The target is a cupin type-1 domain-containing protein from Pleosporales.

Target sequence: MQTTSLKALVIALAIGTTQAAPTAAELITTPTHLERYRKILADASGEKLLPEPELSKATIWDFSQSTGNIIGSNGGHVSGIDPQSFPFIFDADFNVNYATAGPCGILLPHIHPRANEFFTTIDNEFTVGTRLEIGVFGPNNPEYVHKLPKDSGTLFPQGSIHWQINDSQNCKPSTAVVFLTSSDPGSTAVLQEPVDASMAKRLLGRADFEQVRAITPPHIVKLLDKCFERCNIA

Starting nanobody, numbered sequentially along its chain: EVQLVESGGGLVQAGGSLRLSCAASGSVSRILRIGWYRQAPGKQRVVVASIRNGGFPVYSNSVKGRFTISRDNAKNTVYLQMNSLKPEDTAVYYCWLEDSDFDDYWGQGTQVTVSS

Predicted starting complex, target first:
Amino acid sequence: MQTTSLKALVIALAIGTTQAAPTAAELITTPTHLERYRKILADASGEKLLPEPELSKATIWDFSQSTGNIIGSNGGHVSGIDPQSFPFIFDADFNVNYATAGPCGILLPHIHPRANEFFTTIDNEFTVGTRLEIGVFGPNNPEYVHKLPKDSGTLFPQGSIHWQINDSQNCKPSTAVVFLTSSDPGSTAVLQEPVDASMAKRLLGRADFEQVRAITPPHIVKLLDKCFERCNIA
Amino acid sequence: EVQLVESGGGLVQAGGSLRLSCAASGSVSRILRIGWYRQAPGKQRVVVASIRNGGFPVYSNSVKGRFTISRDNAKNTVYLQMNSLKPEDTAVYYCWLEDSDFDDYWGQGTQVTVSS
């Protein structure tokens, strides 16, 4: 570290004028919504908006960036709003995921431990399955399945086991917009045996799916096999 | 076992109309999708239209606006109204059903011939 010279003071002042985005730790220790929004949106004075481009970076999320992959699909992507890199969502009671699944792309059975999910189809179809908590149907625990056309949606209640497949008959990509009732919804995979994130990232096609077939429910495997055959995916 | 029985095929002039029917019978636990595929001579069987539980029809681009699929749930019957028929619509039309176990069932097919 340089000695306390005029250059060190200038460096400190320059750093203080860059309007760096607040960290999650800073927001957690800030007592009110008003003060948190000031830290996110105001300039150094606290009385004016951030200058551009800092204001746009703080208020616009770019869904074109992938934050995850969809299994069994070449080019399938998920872009969810990351509260760590987009602190403006921190106090919101929701999150949004933007997903594009290639043909036969699957979101394997999972739960959102902290959120309800509303799954909205945009430009093509999805097949979705839902299983609610034990007790809703007395001793029974049925799954229900829907072939969602474009421009439709369904609720996955918090804690429900659900899965989504682009098994569209046209063998084209399908886009969904997902609304979640927590800025930090979480996700827990529900498989017979663990599949780590490294394995999930490697699953790009039919041959790769064989690695997880034994731990995937047989009716979902059947649906995927039919899709792979129909869409000529090797 | 599920059986699908098609009817309503035939010969029609270009610009004409036909209505296909498909009745499903047998032990079907729950229908997930029901609809129509067609197979032109020397070509692969391709989807034409389908309808989901809840009444959500889907059409291939080649028939959109000309064909209408509908379903009578009480009778487990699906209909395909084919209007403004073209010679390229000439094919064997197959009724198809997907059940809740994702098993597929096919009819024997009905010939549709559109003369120019």

All structures and outcomes below are a model's predictions and have not been checked by experiment.

Problem: Binder F102, in CDR3, lies against target V145, W163, H219, K222 and L223, and its backbone hydrogen-bonds to K226. What does F102P do?

Solution: The variant is a poorer predicted binder than the starting design, and the model cannot place it reliably. Proline has neither an aromatic ring nor a backbone NH, so it probably gives up packing and may also distort the loop.

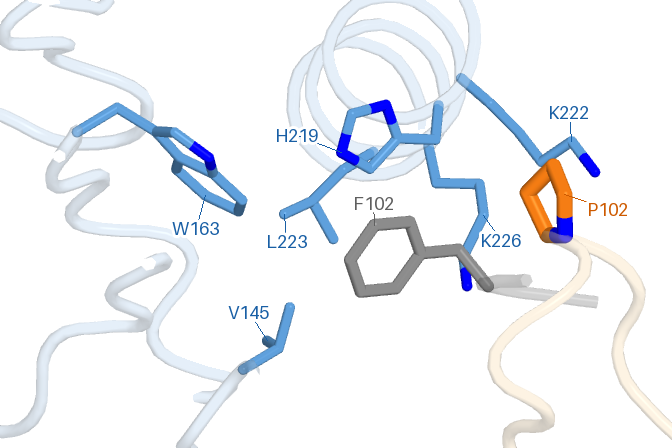
F102P overlaid on the earlier pose, with the old side chain gray, the new one orange, and target V145, W163, H219, K222, L223 and K226 blue. Throughout, dashed lines are the polar contacts of just the one model drawn; the text follows the consensus of the predictions, so the two can differ.

Problem: Next along the binder, D103 forms a salt bridge with target K222. How does D103A fare?

Solution: It is expected to reduce affinity. No dependable pose emerges, which suggests that the charge pair helps hold CDR3 against the target's helix.

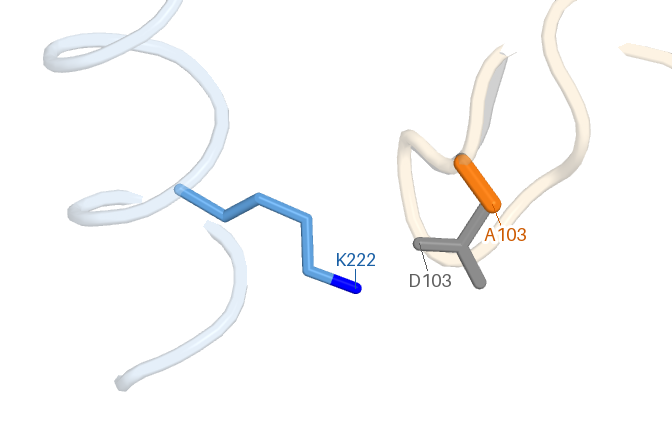
D103A overlaid on the earlier pose, beside target K222.

Problem: In the binder's CDR1, R30 hydrogen-bonds to the backbone of target V145. What follows from R30Y?

Solution: The mutation is predicted to impair binding, and the nanobody's placement becomes uncertain. A stiff tyrosine may be unable to reach the strand's backbone as the flexible arginine does.

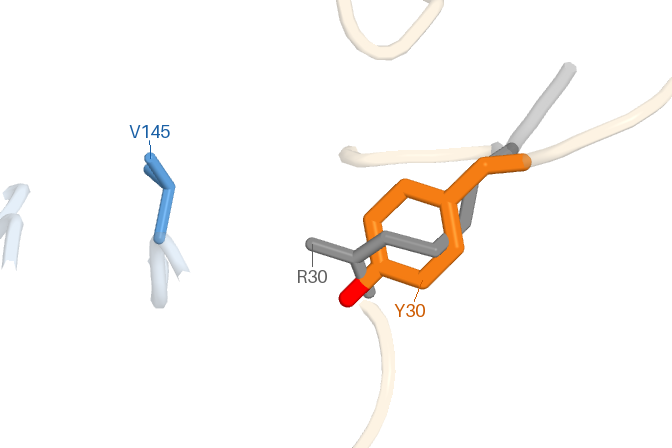
R30Y overlaid on the earlier pose, beside target V145.

Problem: Binder R52, in CDR2, makes a salt bridge with target E125, hydrogen-bonds to the K147 backbone, and rests on K147 and P149. What is the effect of R52L?

Solution: This is a far better predicted binder and becomes the incumbent, the design on which new mutations are made. L52 still rests on K147 and P149, while binder N53 now touches K147 and hydrogen-bonds to its backbone. Binder R33 loses its packing on K147 and its salt bridge to target D167, and binder S50 its hydrogen bond to target Q169. Leucine probably outweighs these losses by covering a nonpolar patch without bringing positive charge near K147.

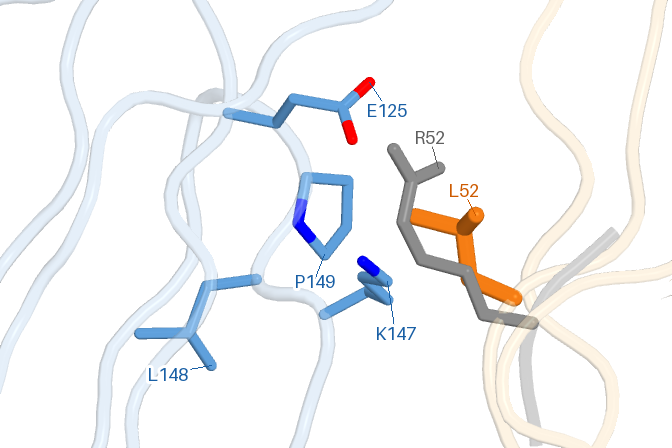
R52L with target E125, K147, L148 and P149.

Problem: Binder L52 now sits against target K147 and P149. What happens with L52K?

Solution: Predicted affinity falls sharply, and no trustworthy pose is found. Lysine returns a positive charge to the neighborhood of K147, where repulsion and the cost of shedding water are plausible penalties.

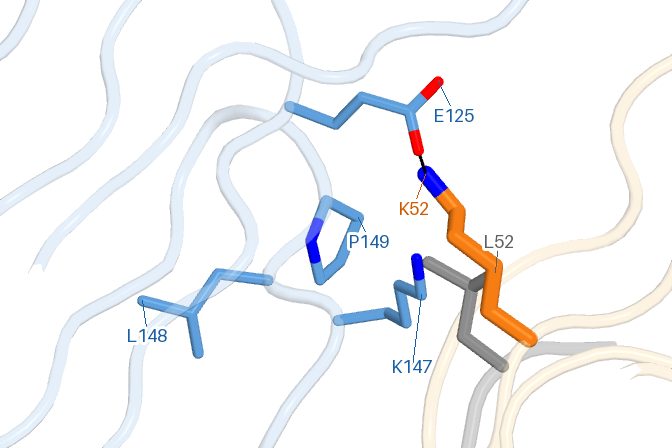
L52K with target E125, K147, L148 and P149.

Problem: Binder R33, in CDR1, pairs with target E125 and touches Q169, while lying near the like charge of K147. How does R33L compare?

Solution: It is inferior to the incumbent by the score. L33 lies against K147 but loses both E125 and Q169. Relieving the repulsion apparently does not make up for leaving this position without a salt bridge.

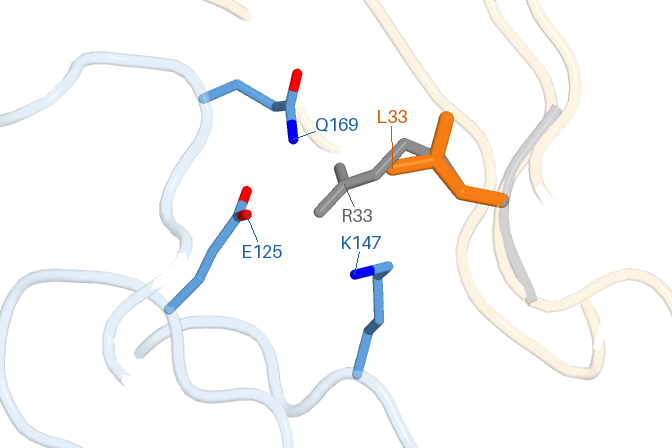
R33L with target E125, K147 and Q169.

Problem: Binder N53, in CDR2, touches target K147 and hydrogen-bonds to its backbone. What does N53D bring?

Solution: It is expected to enhance affinity and is carried forward. D53 keeps the backbone bond and adds a hydrogen bond to target H146. With almost the same shape as asparagine, aspartate likely benefits from its negative charge beside a histidine and a lysine.

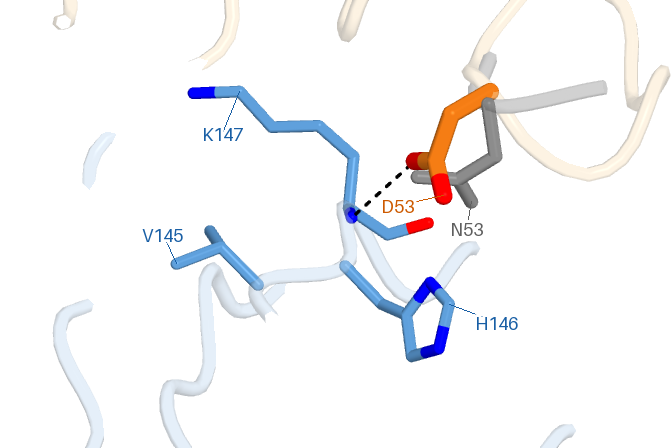
N53D with target V145, H146 and K147.

Problem: Binder R33 pairs with target E125, touches Q169 and lies near K147. Binder F56 rests on target P149, and the backbone of binder D101 hydrogen-bonds to target K222. What do R33E, F56W and D101E do together?

Solution: The combination is predicted to improve binding, and all three enter the incumbent. E33 lies against K147 and forms a salt bridge with it, though near the like charge of E125. W56 and E101 keep their predecessors' contacts, and binder V58 now meets E125. Turning repulsion from K147 into attraction is a plausible contribution, but this step cannot separate the mutations.

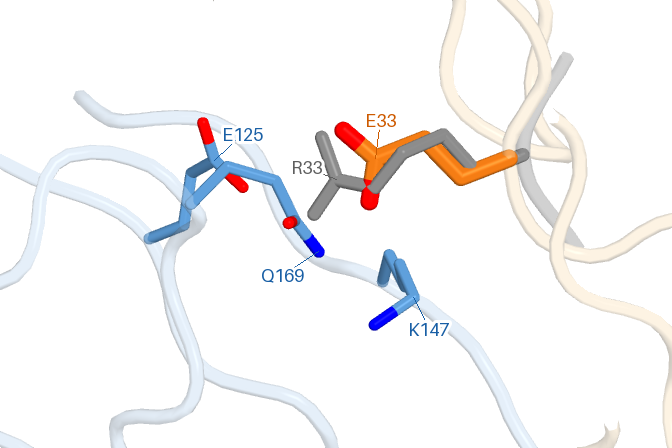
R33E with target E125, K147 and Q169.

Problem: In the incumbent, binder L52 contacts target E125, K147 and P149. What comes of L52Q?

Solution: The result is a far poorer predicted binder. Q52 stays on K147 and P149 and hydrogen-bonds to E125, but binder V58 parts from E125. The new bond probably fails to repay the cost of burying a polar amide.

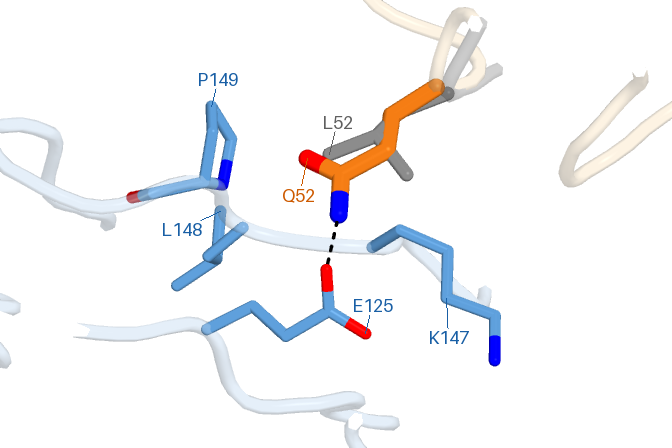
L52Q with target E125, K147, L148 and P149.

Problem: Binder D53 touches target H146 and hydrogen-bonds to both H146 and the K147 backbone. What does the reversal D53N do in this setting?

Solution: Affinity is expected to drop. N53 retains the H146 packing and the backbone bond but loses the hydrogen bond to H146, and binder V58 leaves target E125. This agrees with the earlier preference for a carboxylate here.

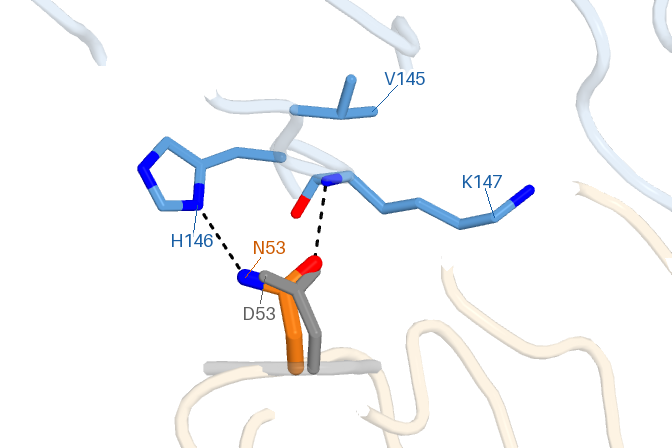
D53N with target V145, H146 and K147.

Problem: Binder E33 pairs with target K147, binder D53 bonds to target H146 and the K147 backbone, and binder E101 bonds through its backbone to target K222. How do E33H, D53T and E101D fare together?

Solution: They are predicted to impair binding severely. H33 touches target Q169 and makes no salt bridge. T53 rests on H146 and K147 but keeps only the backbone hydrogen bond, D101 keeps its bond, and binder V58 loses target E125. Removing two negative charges near K147 is a likely cause, though the blame cannot be apportioned.

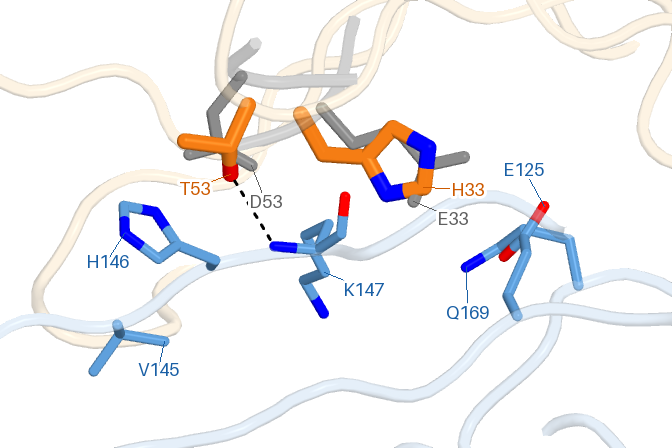
D53T and E33H with target E125, V145, H146, K147 and Q169.

Problem: Binder V58, in CDR2, leans on target E125. What is the effect of V58F?

Solution: By the score, it is far inferior. F58 lies against target Q169 and N170 instead, and binder W96 loses its contact with Q169, although binder F102 gains one with target T127. The larger ring may crowd the Q169 loop and shift the nanobody.

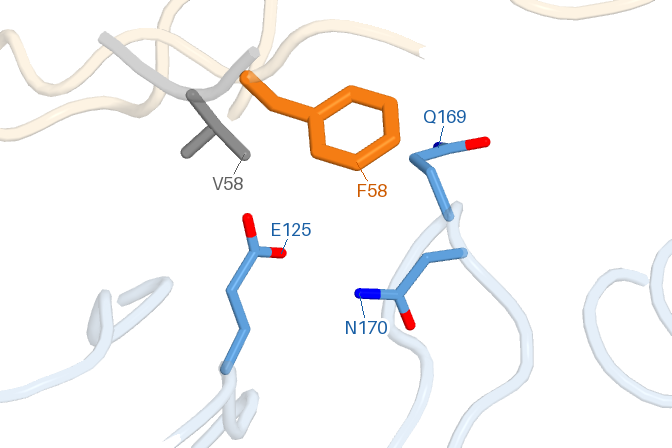
V58F with target E125, Q169 and N170.

Problem: Binder F102 nestles among target V145, W163, H219 and L223, with a backbone hydrogen bond to K226. What happens with F102Q?

Solution: The mutation is expected to reduce affinity. Q102 keeps the backbone bond and touches target K222 and L223, but no longer V145, W163 or H219. Since the backbone bond survives, the ring's fit in this largely nonpolar site seems to matter in itself.

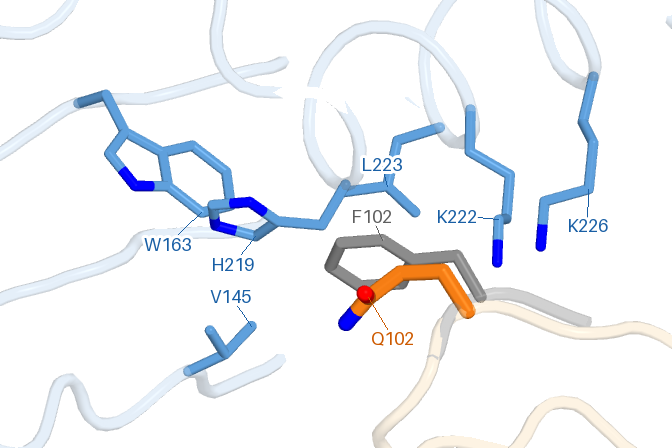
F102Q with target V145, W163, H219, K222, L223 and K226.

Problem: Binder L52 lies across target E125, K147 and P149. How does L52E fare?

Solution: A large loss of affinity is predicted. E52 touches E125 and P149 but makes no salt bridge with K147. Binder D53 loses its bond to the K147 backbone, and binder V58 its contact with E125. Repulsion from E125 probably adds to this site's apparent dislike of polar side chains.

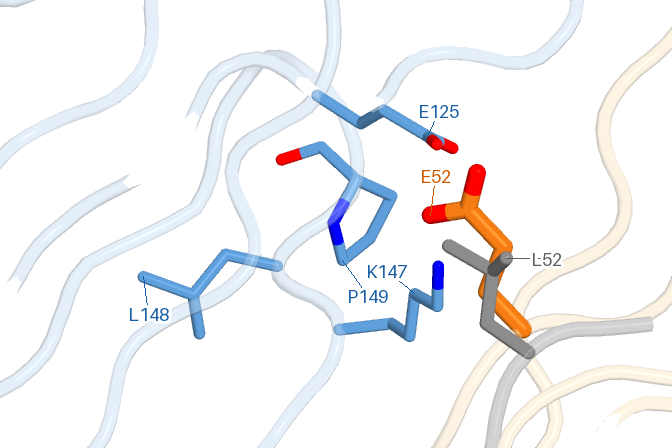
L52E with target E125, K147, L148 and P149.

Problem: Binder V58 contacts target E125 in the incumbent. What does V58Y do?

Solution: It makes a much poorer predicted binder. Like phenylalanine, tyrosine moves onto target Q169 and N170, while binder W96 leaves Q169 and binder F102 reaches target T127. The shared pattern points to aromatic bulk as the trouble.

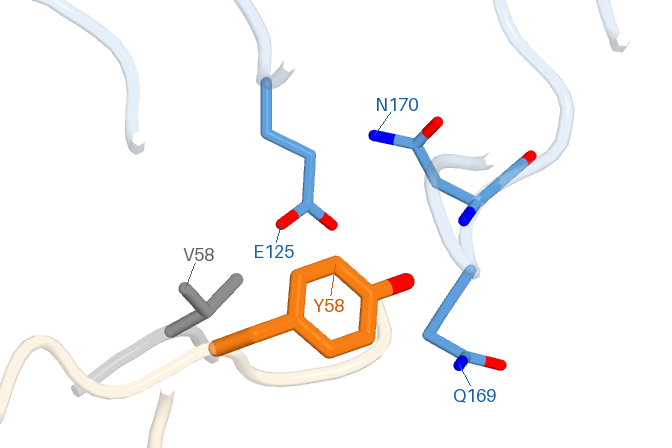
V58Y with target E125, Q169 and N170.

Problem: Binder D53 bonds to target H146 and the K147 backbone, binder W56 covers target P149, and the backbone of binder E101 bonds to target K222. What results from combining D53N, W56F and E101D?

Solution: This step is predicted to impair binding. All those contacts persist, even the hydrogen bond to H146, so they do not explain the result. D53N is unfavorable alone, perhaps through its lost charge, and the effect of W56F remains unresolved.

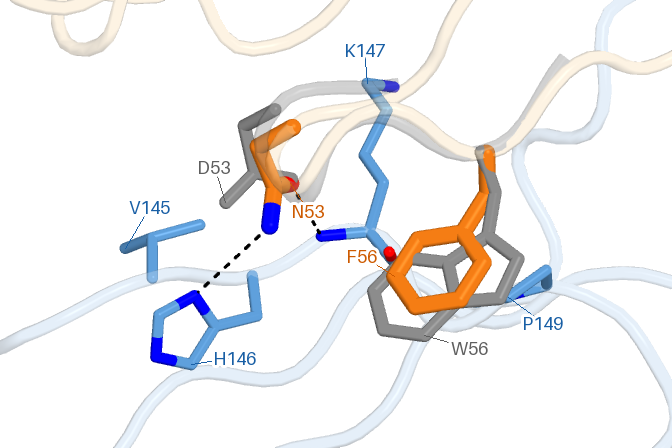
D53N and W56F with target V145, H146, K147 and P149.

Problem: Binder E101, in CDR3, hydrogen-bonds to target K222 through its backbone. What does E101D do alone?

Solution: Predicted binding is essentially unchanged, and the incumbent stays. D101 makes the same backbone bond, which presumably depends little on side-chain length. This suggests that the other mutations account for the outcomes of the combined steps.

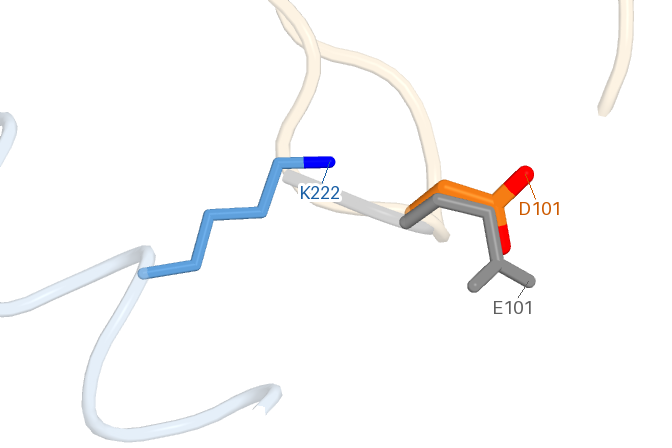
E101D with target K222.

The best design carries R33E, R52L, N53D, F56W and D101E. It is a far better predicted binder than the starting nanobody, and its interface is modelled with confidence.

Final sequence: EVQLVESGGGLVQAGGSLRLSCAASGSVSRILEIGWYRQAPGKQRVVVASILDGGWPVYSNSVKGRFTISRDNAKNTVYLQMNSLKPEDTAVYYCWLEDSEFDDYWGQGTQVTVSS

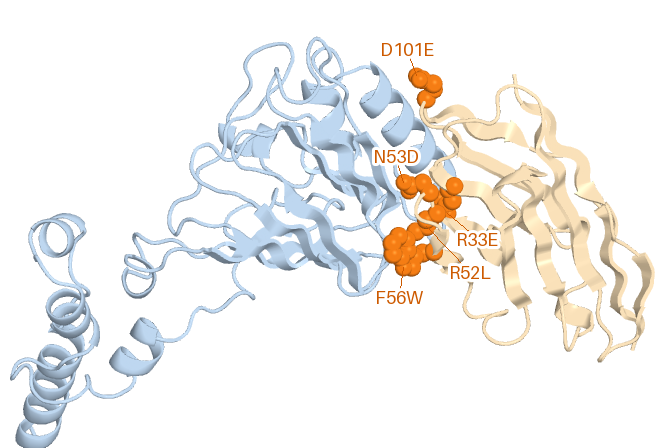
The final complex, with the target pale blue, the binder pale orange, and side chains that differ from the start as orange spheres.

The predictions favor a binder that combines nonpolar packing with acidic side chains facing the target's lysines. The best-supported choices on the binder are leucine at 52, over target K147 and P149, and phenylalanine at 102, among target V145, W163, H219 and L223. Aspartate is preferred at binder 53, beside target H146, and at binder 103, opposite target K222.

Binder E33, paired with target K147, and binder W56, on target P149, are supported only in combination, while either acid serves at binder 101. Other modelled contacts go untested by mutation: binder E98 pairs with target K147 and K226, binder D104 with target K226, and binder Y37, V47 and W96 gather around target Q169.

On the binder, the predictions argue most strongly against charged or polar residues at 52 and aromatic bulk in place of valine at 58. They also disfavor removing the ring at 102, neutralizing 33, 53 or 103, and replacing R30 with tyrosine.